# Swapping side chains in a minibinder for a thioredoxin family protein

The target was a thioredoxin family protein from Microbacteriaceae, and the binder was a helical miniprotein of 85 residues.

Target sequence: MTERIAPGDLDADAWGTRATLVQFSTEVCSRCPGTRRLLHRVADTRDGVTVLDVDVTHRPDLARRFTLRASPTVLVLDADGTPRSRFDGPPQPADVERELSLLDA

Starting binder: QRKSPEERERDQRIAYRQAGRLYELLKKSPPSTPFKEILKELERRSSAEELRAFYDEFSPELMEKKYERDREAFIRLMKWWASQQ

Here is the predicted structure of the unmutated complex.
């Protein structure tokens, strides 16, 4: 359970109307390109779901705020920007889809 | 392939220890040293498990590009990740 995140906190204009998949990444992350592609594949099959890639290479403030210990770290935000789930490391597609389905319930 | 939370934390600690080792080698190396030579030295000092965990977190190709583009920023990045556990 964490507090609501404003889009401006991550340099975004808005969240997805149903959910936002946030990937925290760095310029040297081995598994981030594949995870980004996976997140887009999942989001592209669902209305109102967007993907935001946040490069924290030069953002120790974000690394501290979100306690980033793995690259990538993925958050599933609801429409209000509240984190509903978190993956430390690359998620499996089925896990992301399950979390998105739980938001619809 | 899915890891348990405990296995993930263990592999992350190994990877961050390797980032610390790389940081120390970077500090000792003249700025003109090719990154591949520094990485070969890390590899000589590391087990296969340590390198697997390290390369699962840090791409050697992307690290080389960052080192060549901005060596000092790369060194700070390695120091930062080393300090996370």
């Amino acid at each position: 359970m964490t507090e609501r995140i404003a889009p401006g906190d991550l340099d975004a204009d808005a969240w997805g109307t149903r959910a936002t998949l946030v990937q925290f990444s760095t310029e040297v992350c081995s598994r981030c390109p594949g995870t980004r592609r996976l997140l887009h594949r999942v989001a592209d099959t669902r209305d109102g779901v967007t993907v935001l890639d946040v490069d924290v290479t030069h953002r120790p403030d974000l690394a501290r705020r979100f306690t980033l210990r793995a690259s990538p770290t993925v958050l599933v935000l609801d429409a209000d920007g509240t984190p509903r789930s978190r993956f430390d490391g690359p998620p499996q597609p089925a896990d992301v889809e399950r979390e998105l389905s739980l938001l619809d319930a | 392939q899915r890891k348990s939370p405990e296995e993930r934390e263990r592999d992350q600690r190994i990877a961050y220890r390797q980032a610390g080792r790389l940081y120390e080698l970077l500090k000792k190396s003249p700025p003109s040293t090719p990154f591949k030579e520094i990485l070969k030295e890390l590899e000589r000092r590391s087990s296969a498990e340590e390198l697997r965990a390290f390369y699962d977190e840090f791409s050697p190709e992307l690290m080389e590009k960052k080192y060549e583009r901005d060596r000092e920023a790369f060194i700070r990045l390695m120091k930062w990740w080393a300090s996370q556990q």

The site on the target consisted mainly of loop stretches, T26 to S30, V56 to H58 and L68 to S71, together with the helical residues R31 and A63. Every complex described here was modeled and every outcome predicted, with nothing measured. Each variant was built on the best design so far, called the reference, and compared with it. All swaps were in the binder.

## W80F

W80F was predicted to be helpful and became the reference. In helix 5, phenylalanine lay against target A63 as tryptophan had, while binder D56 gained a backbone hydrogen bond to target R31. The smaller ring may have let the binder settle more comfortably.

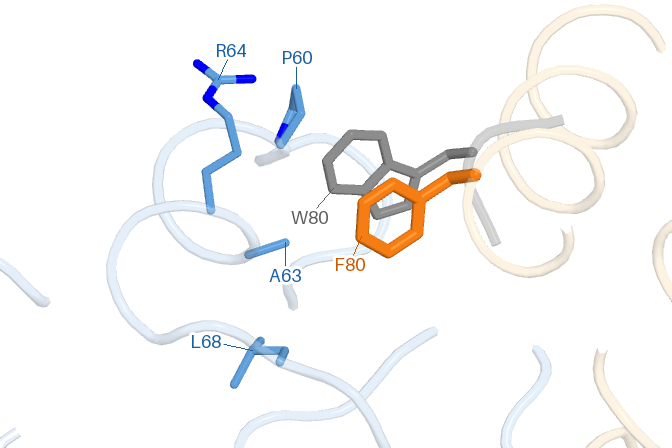
W80F near target A63 and L68, with the old side chain gray, the new one orange and target residues blue. Only one of the repeated predictions is pictured each time, with dashes for its possible hydrogen bonds; the description keeps to bonds found in a majority of the models.

## K66L and L77Q

Predicted binding was much stronger with K66L and L77Q, and both were kept. In helix 4, K66 had formed a salt bridge to target E27 and a hydrogen bond to H58; leucine gave these up, resting against V28 and T57. In helix 5, Q77 left target V28, touched T26 and hydrogen-bonded to the T57 backbone. Each side chain plausibly suited its surroundings better, though their contributions could not be separated.

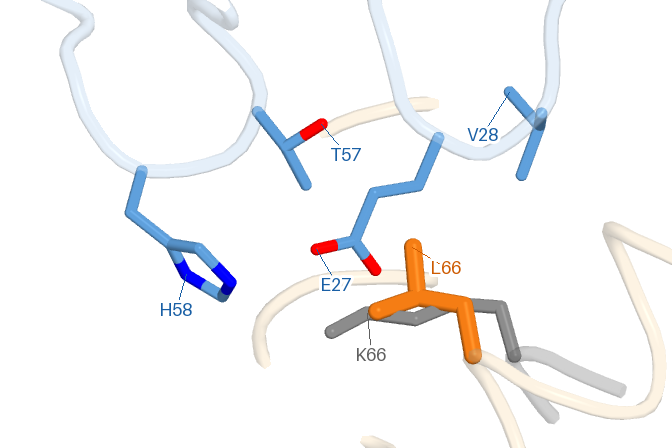
K66L beside target E27, V28, T57 and H58.

## D70Q and Q77N

D70Q with Q77N was inferior by the score. Loop residue Q70 hydrogen-bonded to target H58, which aspartate had only grazed. The shorter N77 still bonded to the target T57 backbone but no longer reached T26, and binder Y16 lost its bond to the target R69 backbone. These losses may have outweighed the new contacts.

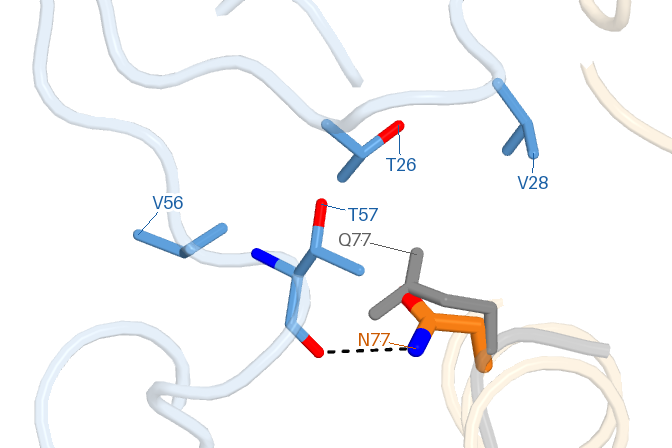
Q77N near target T26, V28, V56 and T57.

## Q77N and W81F

Combining Q77N with W81F was computed to be highly unfavorable. N77 again fell short of target T26. In helix 5, W81 had spanned target T26, R69, A70 and S71, whereas phenylalanine covered only T26 and S71. The broad indole probably mattered, although it was not tested alone.

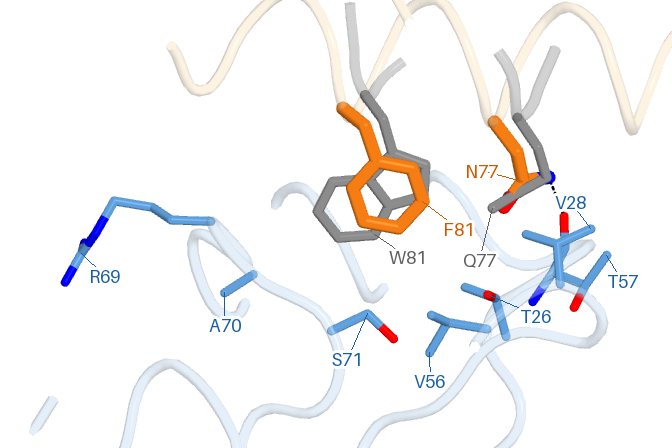
W81F and Q77N with target T26, T57, R69, A70 and S71.

## E57P

E57P was predicted to be very harmful, and the model could not place the binder reliably. In helix 3, E57 had made a backbone-to-backbone hydrogen bond with target S30 and a salt bridge with R31. Proline lacks both the charge and a backbone NH, and it may also have distorted the helix.

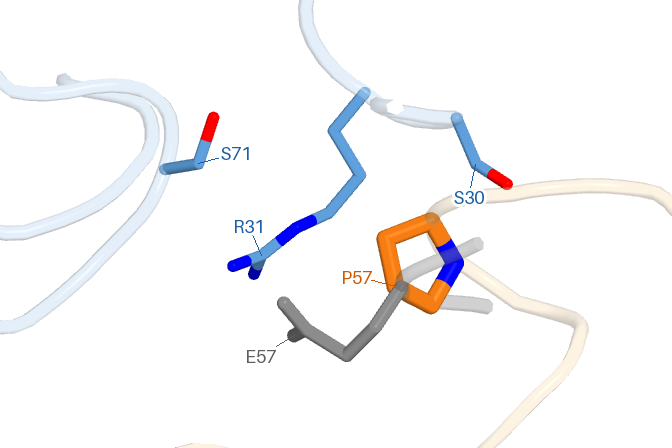
E57P laid onto the earlier design's pose, near target S30, R31 and S71.

## L62V

With L62V, predicted binding was far weaker and the binder's position became uncertain. L62, in helix 4, had nestled against target E27 and V28. Valine is shorter and less suited to helices, so reach or helix stability may have suffered.

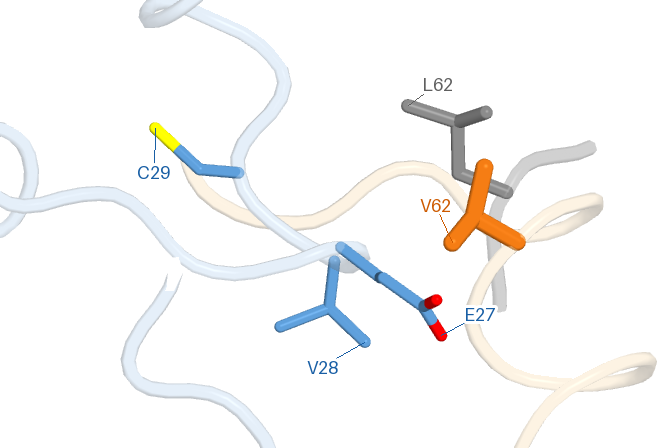
L62V beside target E27, V28 and C29.

## S59E and Q77Y

S59E with Q77Y was markedly inferior by the score and yielded no dependable binding mode. Loop residue S59 had sat against target S30, hydrogen-bonding through its backbone to V28 and S30, while Q77 had bonded to the target T57 backbone. Either larger replacement could have crowded the interface.

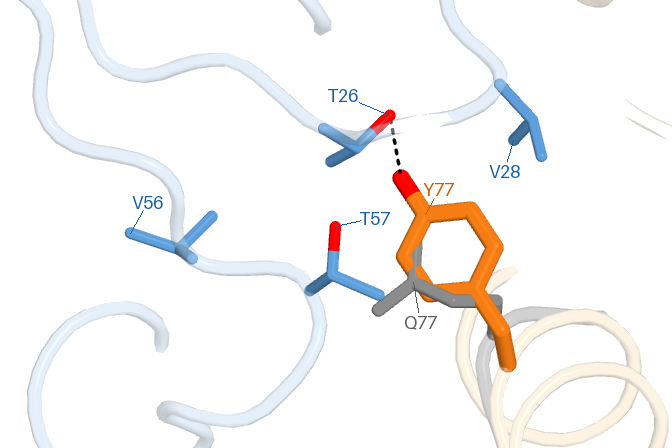
Q77Y near target T26, V28, V56 and T57.

## R8Y and E57F

R8Y with E57F was computed to be unfavorable. In helix 1, Y8 reached target G89 and P90, where arginine had made no lasting contact. F57 preserved the backbone bond with target S30 but could not form a salt bridge with R31, a loss the added packing apparently did not repay.

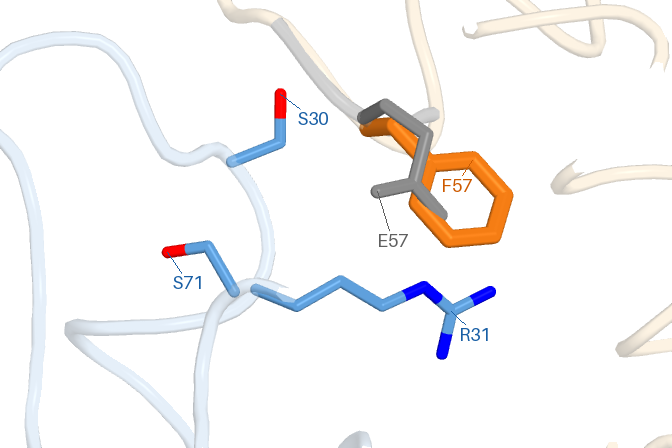
E57F near target S30, R31 and S71.

## K3W and F74L

K3W with F74L was superior by the score and became the reference. Position 3, in a loop, had no persistent target contact before or after. In helix 5, F74 had leaned on target V28, which leucine only brushed. The contacts did not explain the gain.

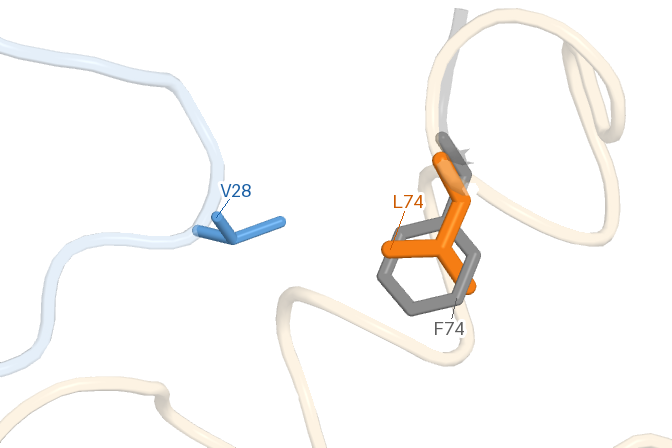
F74L beside target V28.

## Q1N and Q84L

Q1N and Q84L were together predicted to be helpful, and both were carried forward. Neither terminal residue held on to the target. In helix 5, L84 lay against target R69 as glutamine had, while binder F80 lost a contact with target L68. Leucine may suit the aliphatic stem of arginine, but the contacts showed no clear cause.

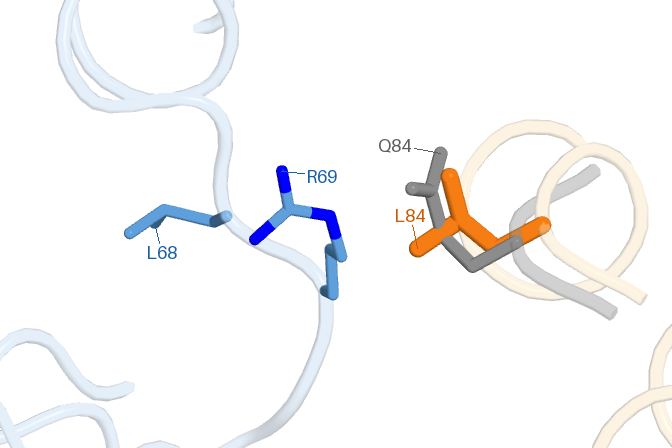
Q84L near target L68 and R69.

## E57R and R69M

Predicted binding was weaker with E57R and R69M. R57 retained the backbone bond with target S30 but brought positive charge close to R31. In helix 4, replacing the binder's own R69 removed a salt bridge with target E27. Both swaps undid charge pairing, and either could have been responsible.

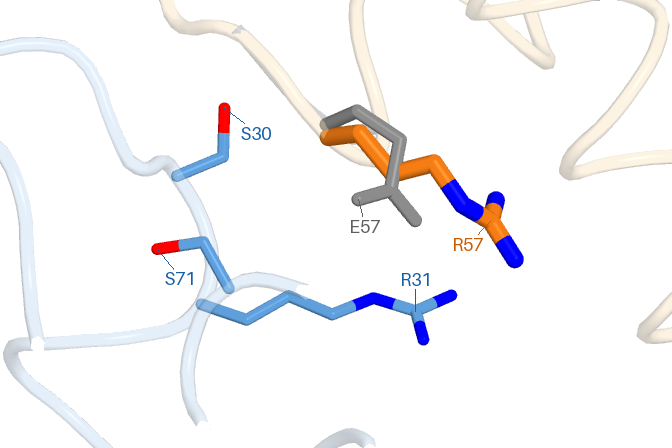
E57R near target S30, R31 and S71.

## L66P

L66P was computed to be strongly unfavorable. Proline touched target E27 instead of V28. Binder L62 lost its contact with target E27, and Q77 its bond to the T57 backbone, suggesting that a disturbance in helix 4 had spread across the interface.

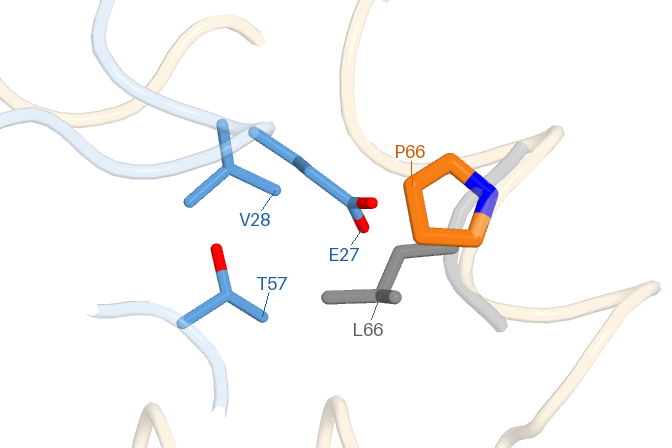
L66P beside target E27, V28 and T57.

## Y16F and L84D

The pair Y16F and L84D was predicted to be harmful. In helix 1, Y16 had hydrogen-bonded to the backbone of target R69; lacking the hydroxyl, phenylalanine merely skimmed that residue. D84 lost leucine's contact with the same arginine and formed no salt bridge, so an opposite charge nearby did not guarantee pairing.

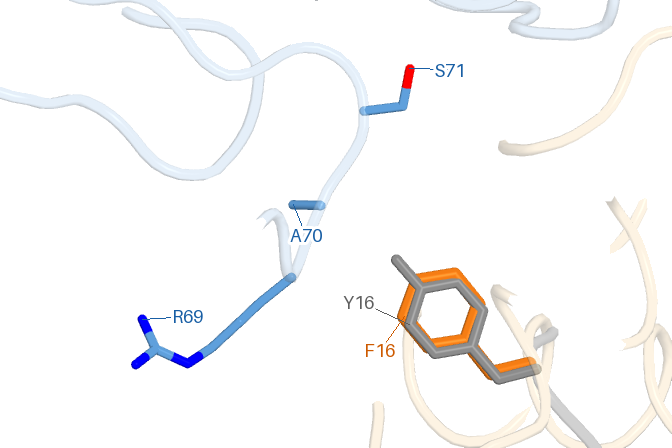
Y16F near target R69, A70 and S71.

## L66M and D70N

L66M with D70N proved inferior by the score. Methionine kept leucine's contact with target V28 and added E27, while N70, like aspartate, hardly met target H58. No lost contact accounted for the decline.

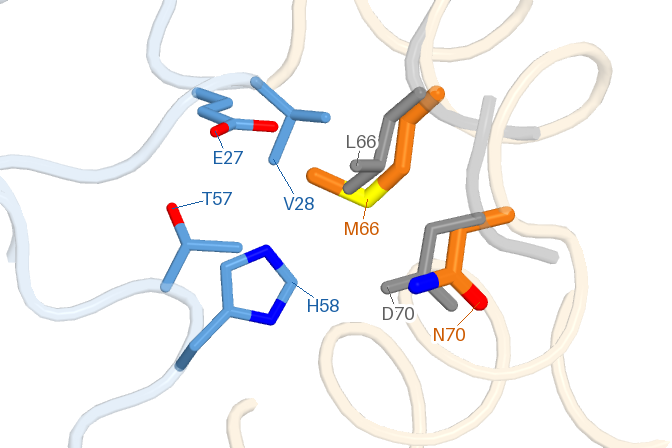
L66M and D70N with target E27, V28, T57 and H58.

## F58H and L84K

F58H with L84K was predicted to be harmless but brought no clear gain, so the reference stood. In the binder's loop, H58 preserved phenylalanine's packing against target V28 and its backbone bond to S30. K84 traded contact with target R69 for a hydrogen bond to the L68 backbone. Both positions seemed tolerant, unless opposing effects canceled.

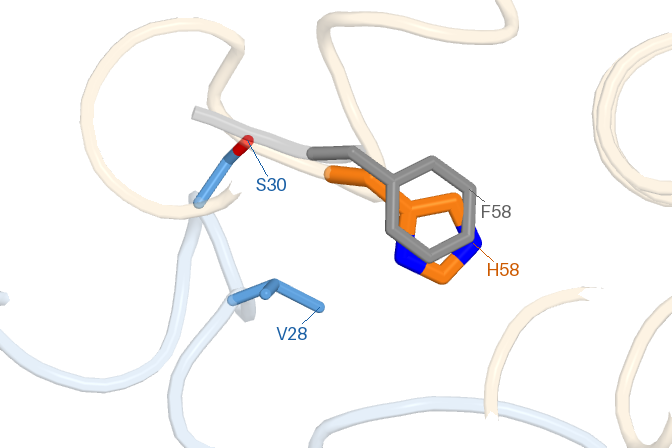
F58H beside target V28 and S30.

## L66K and Q77L

Restoring the starting residues through L66K and Q77L made predicted binding much weaker. K66 recovered its bonds to target E27 and H58 but left V28. L77 touched target T26 and V28 but could not hydrogen-bond to the T57 backbone. This confirmed the computed preference for L66 and Q77 as a pair.

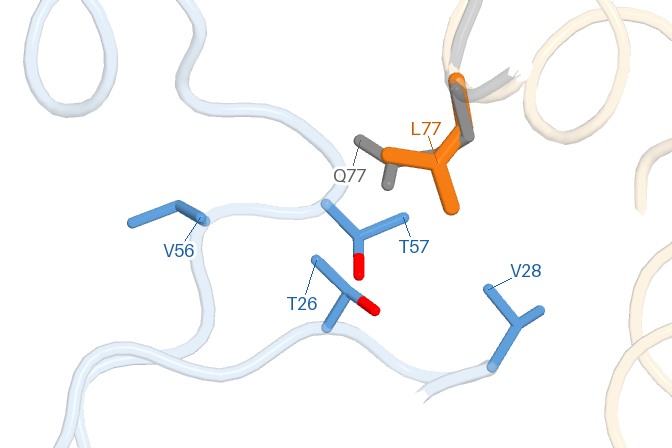
Q77L near target T26, V28, V56 and T57.

## M63F

M63F was predicted to be severely harmful. In helix 4, both side chains met target V28, and the variant even gained contacts elsewhere. The contacts left the result unexplained, though a rigid ring may have fitted poorly where methionine could flex.

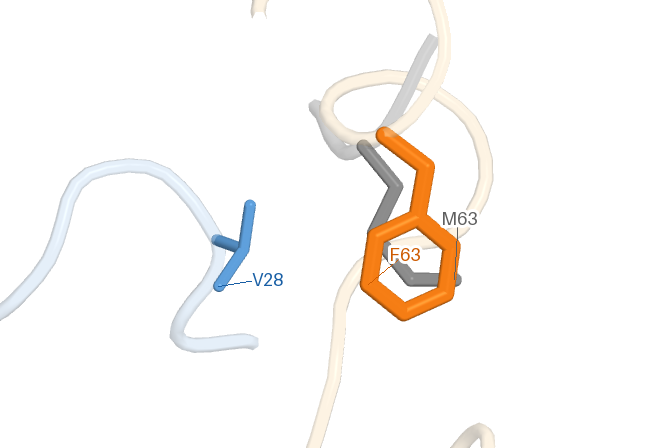
M63F beside target V28.

## F80H

F80H was computed to be unfavorable. Histidine exchanged packing against target A63 for a hydrogen bond to the L68 backbone. This spot apparently preferred a nonpolar ring of modest size, since phenylalanine outperformed both histidine and tryptophan.

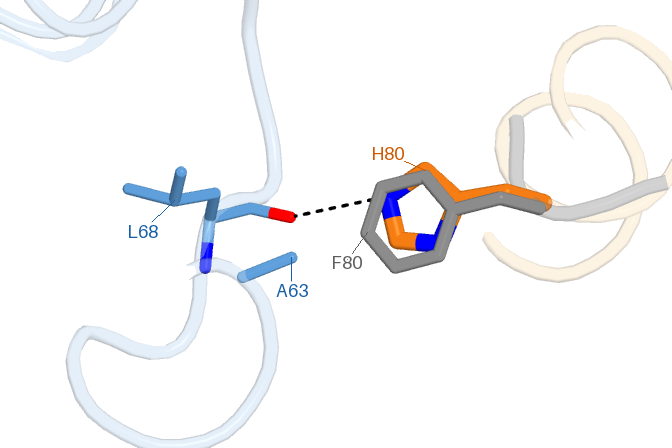
F80H near target A63 and L68.

## The final design and what the target wants

The best design carried Q1N, K3W, K66L, F74L, L77Q, W80F and Q84L. It was far superior to the start by the score, and its interface was modeled with confidence.

Final binder: NRWSPEERERDQRIAYRQAGRLYELLKKSPPSTPFKEILKELERRSSAEELRAFYDEFSPELMEKLYERDREALIRQMKFWASLQ

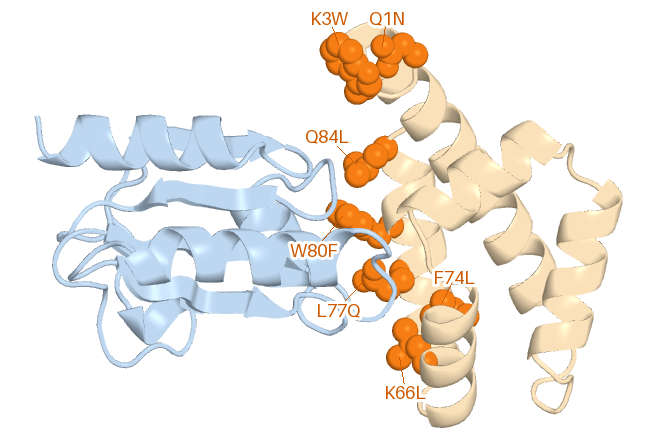
The final complex, with the target pale blue, the binder pale orange and side chains that differ from the start as orange spheres.

The predictions favor a nonpolar cluster around target V28, built from binder L62, M63 and L66, with a ring at position 58. Beside it, the backbone of binder residues 55 to 59 hydrogen-bonds to target V28, S30 and R31. Acidic D56 and E57 pair with target R31, and binder R69 pairs with target E27.

Along helix 5, the predictions favor glutamine at 77 to reach target T26 and the T57 backbone, phenylalanine at 80 against A63, and tryptophan at 81 across R69 to S71. Binder L84 and the Y16 hydroxyl complete the contact with target R69. Several of these preferences rest on paired swaps and are therefore less certain.

The clearest things to avoid are proline at 57 or 66, valine at 62, phenylalanine at 63 and histidine at 80. Every variant that removed the charge of E57 or replaced Q77 also fared worse in the predictions. An added hydrogen bond or salt bridge was no assurance of stronger predicted binding, especially when packing was given up for it.